# Fitting a minibinder to a bacterial D-Ala-D-Ala dipeptidase

A tyrosine, with its broad ring and polar tip, sits in a leucine-rich helical stretch of the D-Ala-D-Ala dipeptidase from Corynebacterium. This enzyme is our target, and the binder is a 63-residue miniprotein. All structures and binding changes described here come from a computational model, not from experiment.

Target sequence, possibly one domain of the enzyme: MPRNMYARASVVKRLEEAQKQLPEGLDLFILDTWRTLAFQEELGEIYLDEDPELRPGSVASTSDTDIDPPHTTGGAVDLTLSYKGIGLPLGTDFDSFDDLAESNYFESIPPEADPYQLLIRDLRRLLSMVLIQQEFAPYLQEWWHFSYGDQRWAAQYGHNSSLFSMIRQ

Starting binder: MESSTDSSSKEFTFDGYRIKIILERDGNIRTYDLYFIDEDGEVTELILRVTDENGRIKVEVLQ

A model of the two together, with the target as the first chain:
Amino acid sequence: MPRNMYARASVVKRLEEAQKQLPEGLDLFILDTWRTLAFQEELGEIYLDEDPELRPGSVASTSDTDIDPPHTTGGAVDLTLSYKGIGLPLGTDFDSFDDLAESNYFESIPPEADPYQLLIRDLRRLLSMVLIQQEFAPYLQEWWHFSYGDQRWAAQYGHNSSLFSMIRQ
Amino acid sequence: MESSTDSSSKEFTFDGYRIKIILERDGNIRTYDLYFIDEDGEVTELILRVTDENGRIKVEVLQ
């Protein structure tokens, strides 16, 4: 079922600043934003049913009351790069859970790799650079996932606590 | 000794568009030119150029 995309106002402003850092003609393309707790639980069940051997942390836990799933806070976004409305190839489909989805997978490829693999690496570097400059926290397991003000962000940047908690309802 | 340059290319279809990447290597510099191409394989539009020099990435939109 399609659903509206929402994010915290400060996240939107930071995405706008990151967009300004991209060369003219390139845009951030938003794949996903806020999720309800119920939807996050559904995704976890669906993904584990499809691959019971998913790596730890591939789907954020919804049963740990000390951990808010990042997308439930309104601080997380899944995004890619586009040119004139056409998504660029950053190496996997959205919500892929294999090793290719790891944000640093293409950092270890040989320098003689084919041009497509090298381009994927460099586009991922560009995406992460503009988001990290706006203090988003990257997520190693998902090249497309960045968050601000959540628990991962607090750990990444040495804050004592998150800015945002789960948005209920 | 003359500098070593190396060129390779790859064509693919992405999101319904035909795209060609031309990669040129000149020492520690790699340059990717991405083009839209038509059904005859002819370049119709340069999309962007990515340059990697010793890990420093620069992106240029040439239109």

Each round makes one or more substitutions in the template, meaning the best design so far, and compares the result with it.

## Round 1: I47L

Is I47L bad news for predicted binding? Neither good nor bad, so the template stays. The model cannot place the binder reliably with either isoleucine or leucine at this loop position, which leaves no contacts to compare.

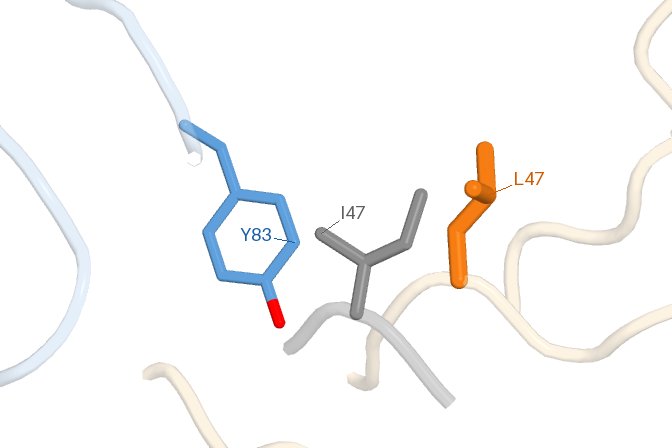
I47L near the target's Tyr83, with the old side chain in gray, the new one in orange and target residues in blue. Each close-up shows one of several predicted models, with close polar atoms joined by dashes; the text goes by what most predictions agree on, which may be fewer bonds.

## Round 2: I21L

If we swap in I21L, is the binder expected to hold on any differently? Not really, and the template is unchanged. Moving the branch point of this side chain in the binder's second strand leaves the pose as uncertain as before.

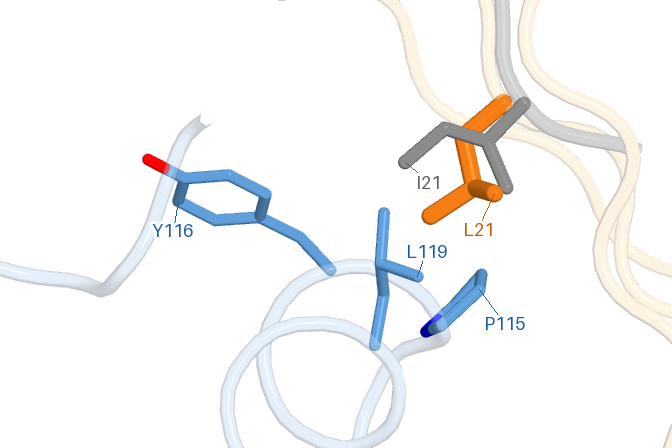
I21L with the target's Pro115, Tyr116 and Leu119.

## Round 3: Q63Y

Does Q63Y improve, impair or maintain modelled binding? It likely maintains it, and is not kept. An aromatic ring at the binder's C-terminus offers more surface than glutamine, but neither version settles into a dependable pose.

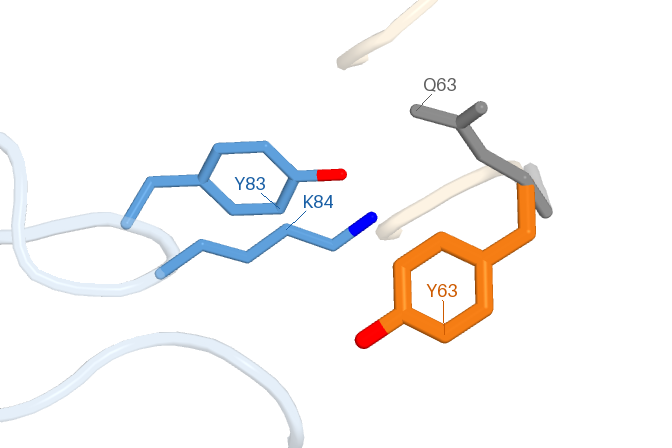
Q63Y near the target's Tyr83 and Lys84, with the old binder laid onto the new pose.

## Round 4: F36L

How would you describe the predicted impact of F36L? Positive, and this variant becomes the template. A credible pose now emerges, with Leu36 in the binder's third strand resting against the target's Ile86. Leucine may fit beside this nonpolar loop residue more easily than a rigid ring does, though without a reliable earlier pose that remains an inference.

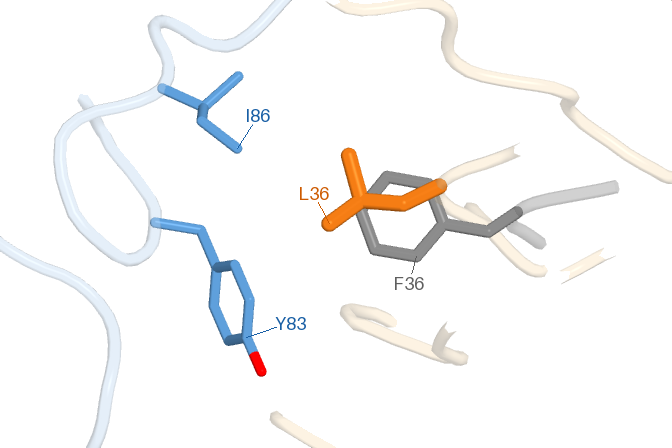
F36L with the target's Tyr83 and Ile86.

## Round 5: Y17F/I21L

Is Y17F/I21L expected to bind worse than the template? Yes, and both substitutions are dropped. In the template's second strand, Tyr17 lies against the target's Ile86, while Ile21 meets the target's Tyr116 and Leu119. Removing one's hydroxyl and reshaping the other makes the pose uncertain again.

Either could be responsible. The neutral result for I21L in round 2 does not clear it, since that design had no reliable pose to lose.

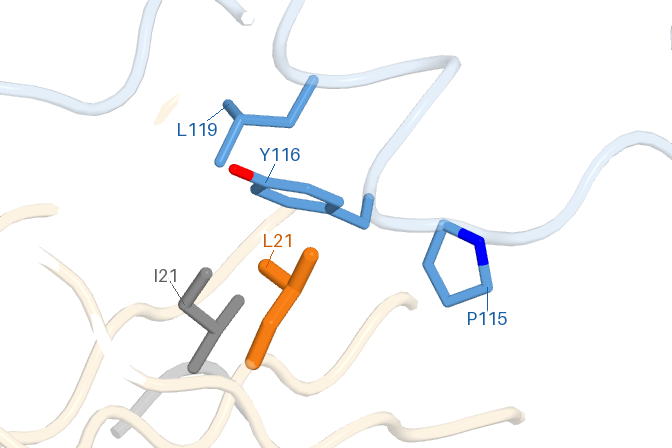
The I21L substitution of this pair, with the target's Pro115, Tyr116 and Leu119.

## Round 6: L23A

Does L23A spell trouble for predicted binding? Yes, it does, so leucine stays. Leu23, in the binder's second strand, covers the target's Pro115 and Tyr116, and with alanine the model no longer finds a firm placement. A methyl group probably cannot replace leucine's fit against those rings.

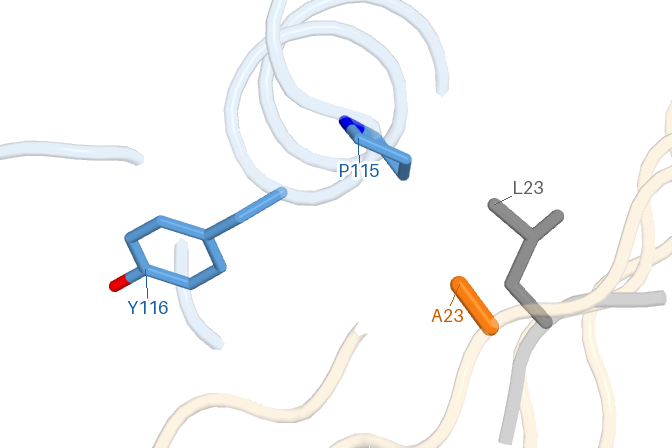
L23A with the target's Pro115 and Tyr116.

## Round 7: V59K

With V59K swapped in, does the modelled grip change? Yes, it weakens greatly, and the variant is set aside. Val59, in the binder's sixth strand, nestles against the target's Pro23 and Leu126. With lysine there is no trustworthy pose, plausibly because a long, charged side chain is costly to bury against that nonpolar patch.

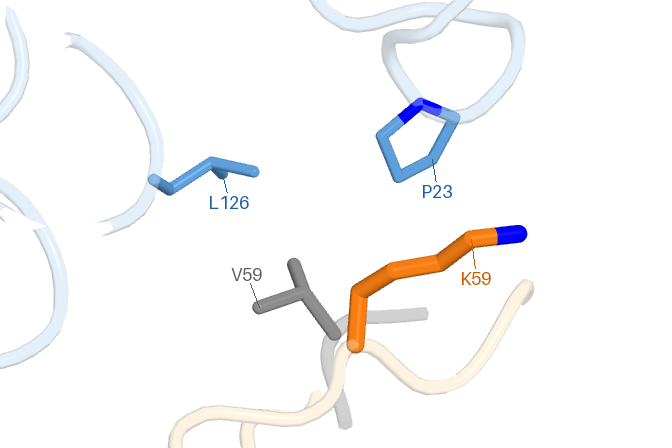
V59K near the target's Pro23 and Leu126, with the variant laid onto the earlier design's pose.

## Round 8: K10M

What is your estimate for K10M: improved, impaired or maintained binding? The prediction is impaired, so the template stands. Lys10, in the binder's first strand, leans on the target's Tyr116, whereas the methionine variant cannot be positioned with confidence. Methionine is similarly slender but uncharged, and with the target's Asp114 nearby, charge may be part of what matters.

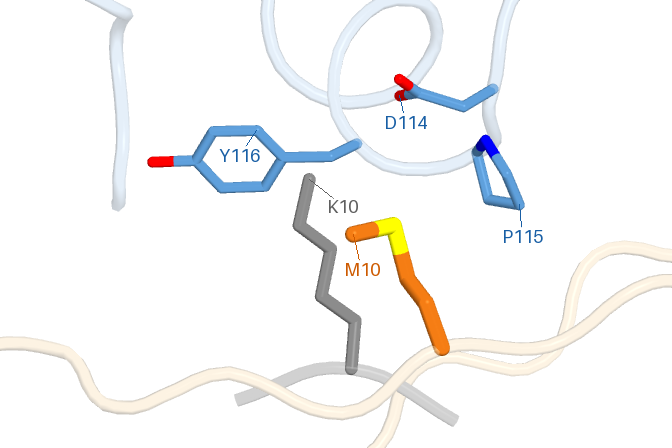
K10M with the target's Asp114, Pro115 and Tyr116.

## Round 9: I21M/L34F

What impact does I21M/L34F have on computed binding? A strongly negative one, and neither substitution is carried forward. The binder's Ile21 sits against the target's Tyr116 and Leu119, while Leu34, in the third strand, only grazes the target's Pro89 and Leu119. The variant loses its defined pose. Both replacements are hydrophobic, so shape may be the problem, but the pair does not reveal at which position.

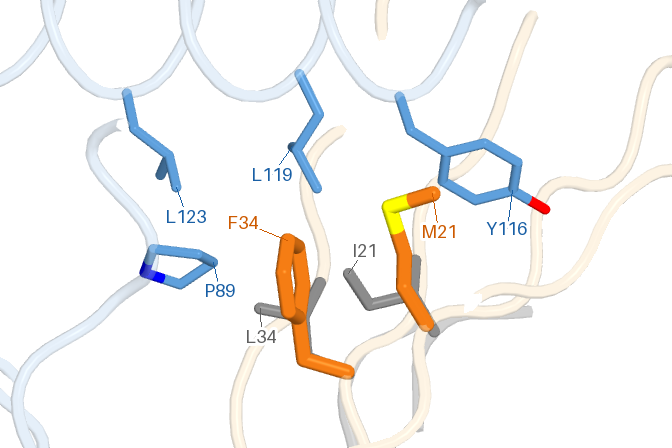
I21M/L34F with the target's Pro89, Tyr116, Leu119 and Leu123, with the variant laid onto the earlier design's pose.

## Round 10: V61Q

Is the binder predicted to be worse after V61Q? No, it is better, and we have a new template. Val61, in the sixth strand, touches the target's Gly25 and Tyr83. Glutamine keeps the contact with Tyr83 and gains a backbone hydrogen bond with it. Because that bond involves the main chain, the benefit may come from how the strand settles, and not simply from glutamine's amide.

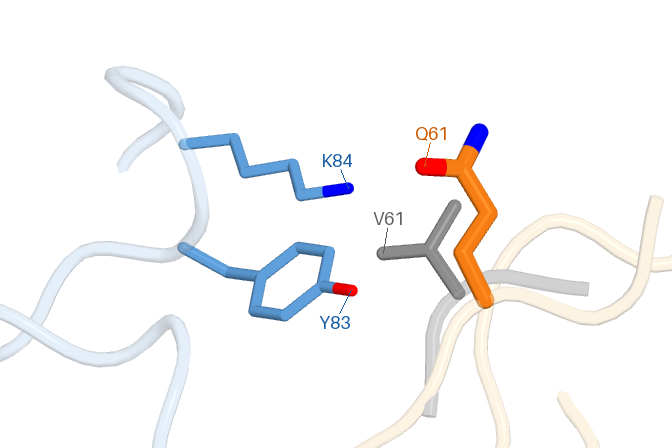
V61Q near the target's Tyr83 and Lys84, with the old binder laid onto the new pose.

## Round 11: K10R

Should we expect K10R to be bad news for binding? Yes, and lysine is retained. In the current template, Lys10 lies along the target's Asp114, Pro115 and Tyr116 and forms a salt bridge with Asp114. Arginine does all the same things, so the contacts do not explain the decline. Positive charge alone is evidently not enough.

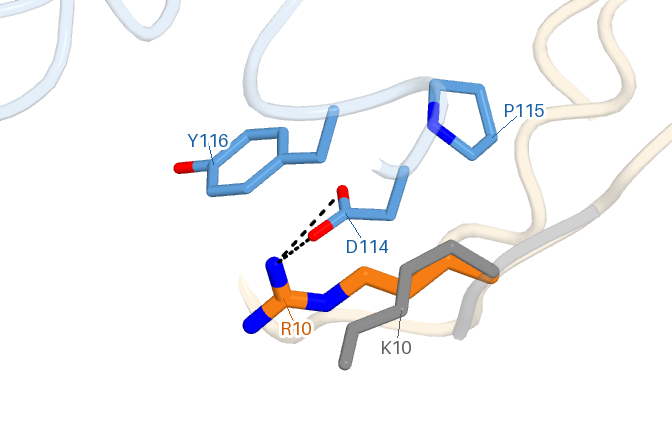
K10R with the target's Asp114, Pro115 and Tyr116.

## Round 12: F12M/I47G

If we swap in F12M/I47G, does the predicted hold change? Yes, the binder holds on better, and both substitutions join the template. In the first strand, Phe12 lies against the target's Tyr116, while its replacement, Met12, reaches the target's Pro89. The binder's Ile47 has no lasting contact, but Gly47 makes a backbone hydrogen bond with the target's Tyr83.

Elsewhere, the binder's Leu23, Arg30 and Leu48 pick up contacts with the target's Tyr116, Leu118 and Leu26, respectively. Glycine may allow a loop shape that isoleucine and leucine resist, and flexible methionine may ease the fit, but their contributions cannot be separated.

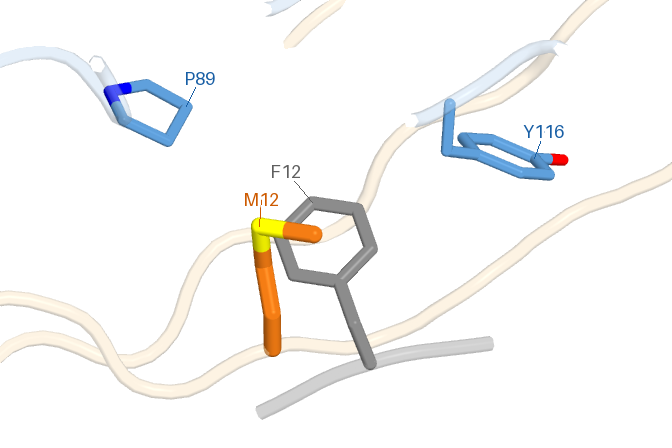
The F12M substitution of this pair, with the target's Pro89 and Tyr116.

## Round 13: L23I

Is L23I likely to improve, impair or maintain binding? It is predicted to impair it severely, so Leu23 remains. Leucine spans the target's Pro115 and Tyr116, but isoleucine reaches only Pro115. The binder's Ser8 also loses a hydrogen bond to Tyr116. Taken with L23A, this suggests that the position needs leucine's particular shape, with its branch farther from the backbone.

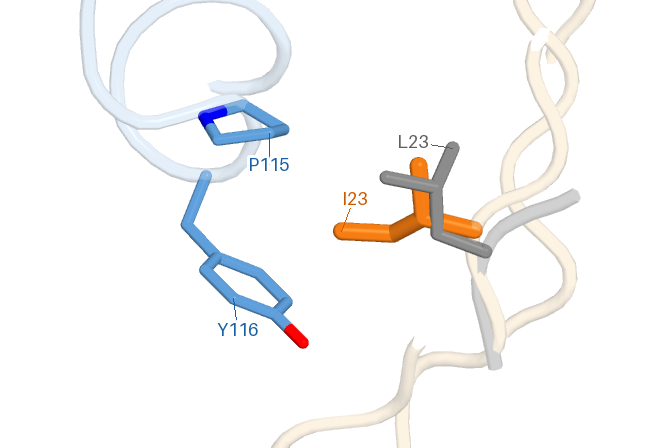
L23I with the target's Pro115 and Tyr116.

## Round 14: I21A

How would you rate the modelled impact of I21A? Strongly negative, and the template is kept. The binder's Ile21 bridges the target's Tyr116 and Leu119, whereas alanine touches Tyr116 alone and probably leaves a gap against the helix. This is the first test of position 21 by itself in a reliably placed template, and it supports a real role for isoleucine.

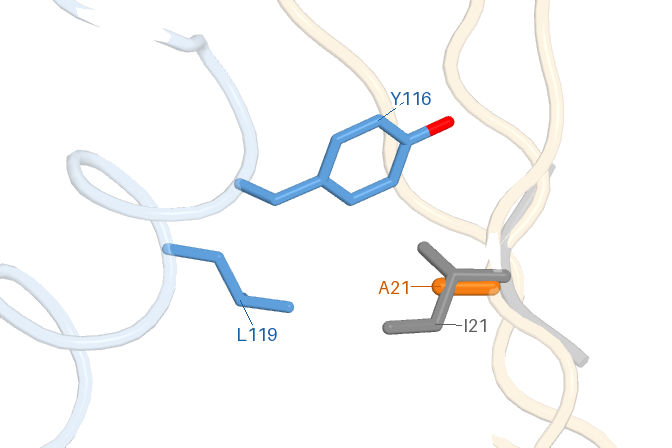
I21A with the target's Tyr116 and Leu119.

## Round 15: D15M/L34Y

Does the model make D15M/L34Y a worse binder than the template? No, a better one, and both substitutions are adopted. Asp15, in a binder loop, has no consistent partner. Met15 lies against the target's Leu31 and makes a backbone hydrogen bond with its Asp93. At binder position 34, leucine's contact with the target's Leu119 gives way to tyrosine's with Leu88.

The binder's Phe14 also gains the target's Thr80, Asp93 and Trp143. In exchange, the binder's Leu36 leaves Ile86, Val50 leaves Leu119, and Asp52 loses its salt bridge with Arg121.

Removing a negative charge near Asp93 may let the loop approach, although neither substitution is tested alone. The result also shows that a ring at position 34, part of the unfavorable pair in round 9, can be accommodated.

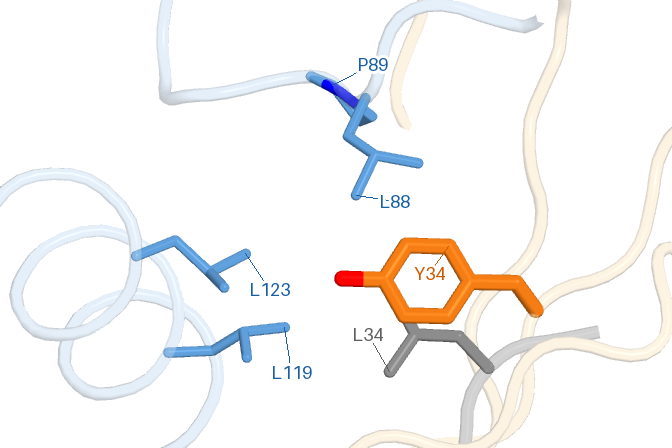
The L34Y substitution of this pair, with the target's Leu88, Pro89, Leu119 and Leu123.

## Round 16: R25E

Is R25E bad news for computed binding? Yes, so arginine stays. At this position in the binder's second strand, both residues merely brush the target's Pro115, but contacts shift elsewhere. The binder's Ser8 and Gly47 lose hydrogen bonds to the target's Tyr116 and Tyr83, and its Ile57 moves from Asp122 to Leu123. The binder's Tyr34 gains Leu119, and its Leu36 regains Ile86.

The charge reversal may be unwelcome near the target's Asp114, though no direct contact shows this.

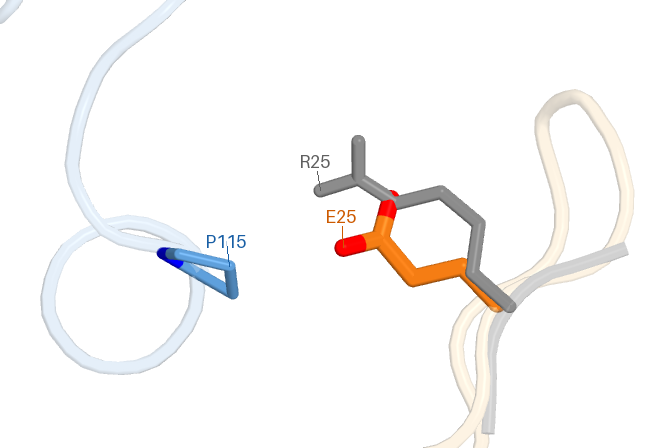
R25E with the target's Pro115.

## The resulting design

The best design is the template from round 15, carrying F12M/D15M/L34Y/F36L/I47G/V61Q. It is predicted to bind far better than the start, and its interface is modelled with confidence.

Final binder: MESSTDSSSKEMTFMGYRIKIILERDGNIRTYDYYLIDEDGEVTELGLRVTDENGRIKVEQLQ

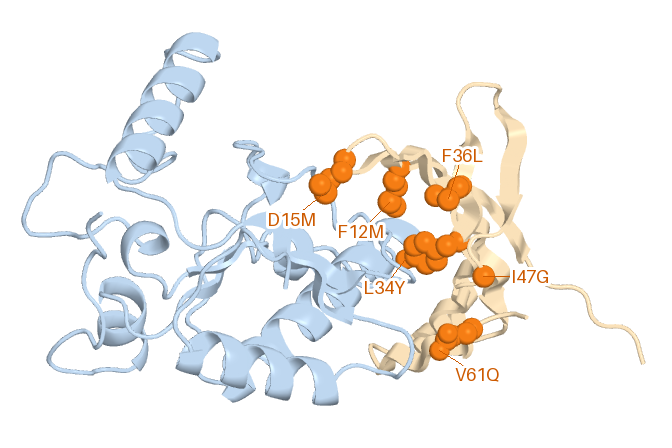
The whole final complex, with the target in pale blue, the binder in pale orange and side chains that differ from the start as orange spheres.

## What this target wants from a binder

The predictions favor closely fitted nonpolar side chains along the target's Pro115, Tyr116 and Leu119. That means isoleucine at binder position 21 and leucine at 23, supported by Met12 and Tyr32. The binder's Ser8 and Ser9 add hydrogen bonds to Tyr116, and lysine is the preferred residue at position 10 for pairing with the target's Asp114.

Across the target's loop from Ile86 to Asp93, they favor aromatic and hydrophobic cover from the binder's Phe14, Met15, Tyr17 and Tyr34, with Phe14 also reaching Trp143. Beside the target's Tyr83, the favored design has glycine at binder position 47 and glutamine at 61, while a small nonpolar Val59 meets the target's Pro23 and Leu26. Leucine is preferred to phenylalanine at binder position 36, even though its contact with Ile86 does not persist. The choices at 12, 15, 34 and 47 are supported only as pairs.

The predictions argue against shrinking binder positions 21 or 23, putting lysine at 59, or making 25 acidic. They also caution against assuming that a similar residue will do, since both L23I and K10R weaken modelled binding.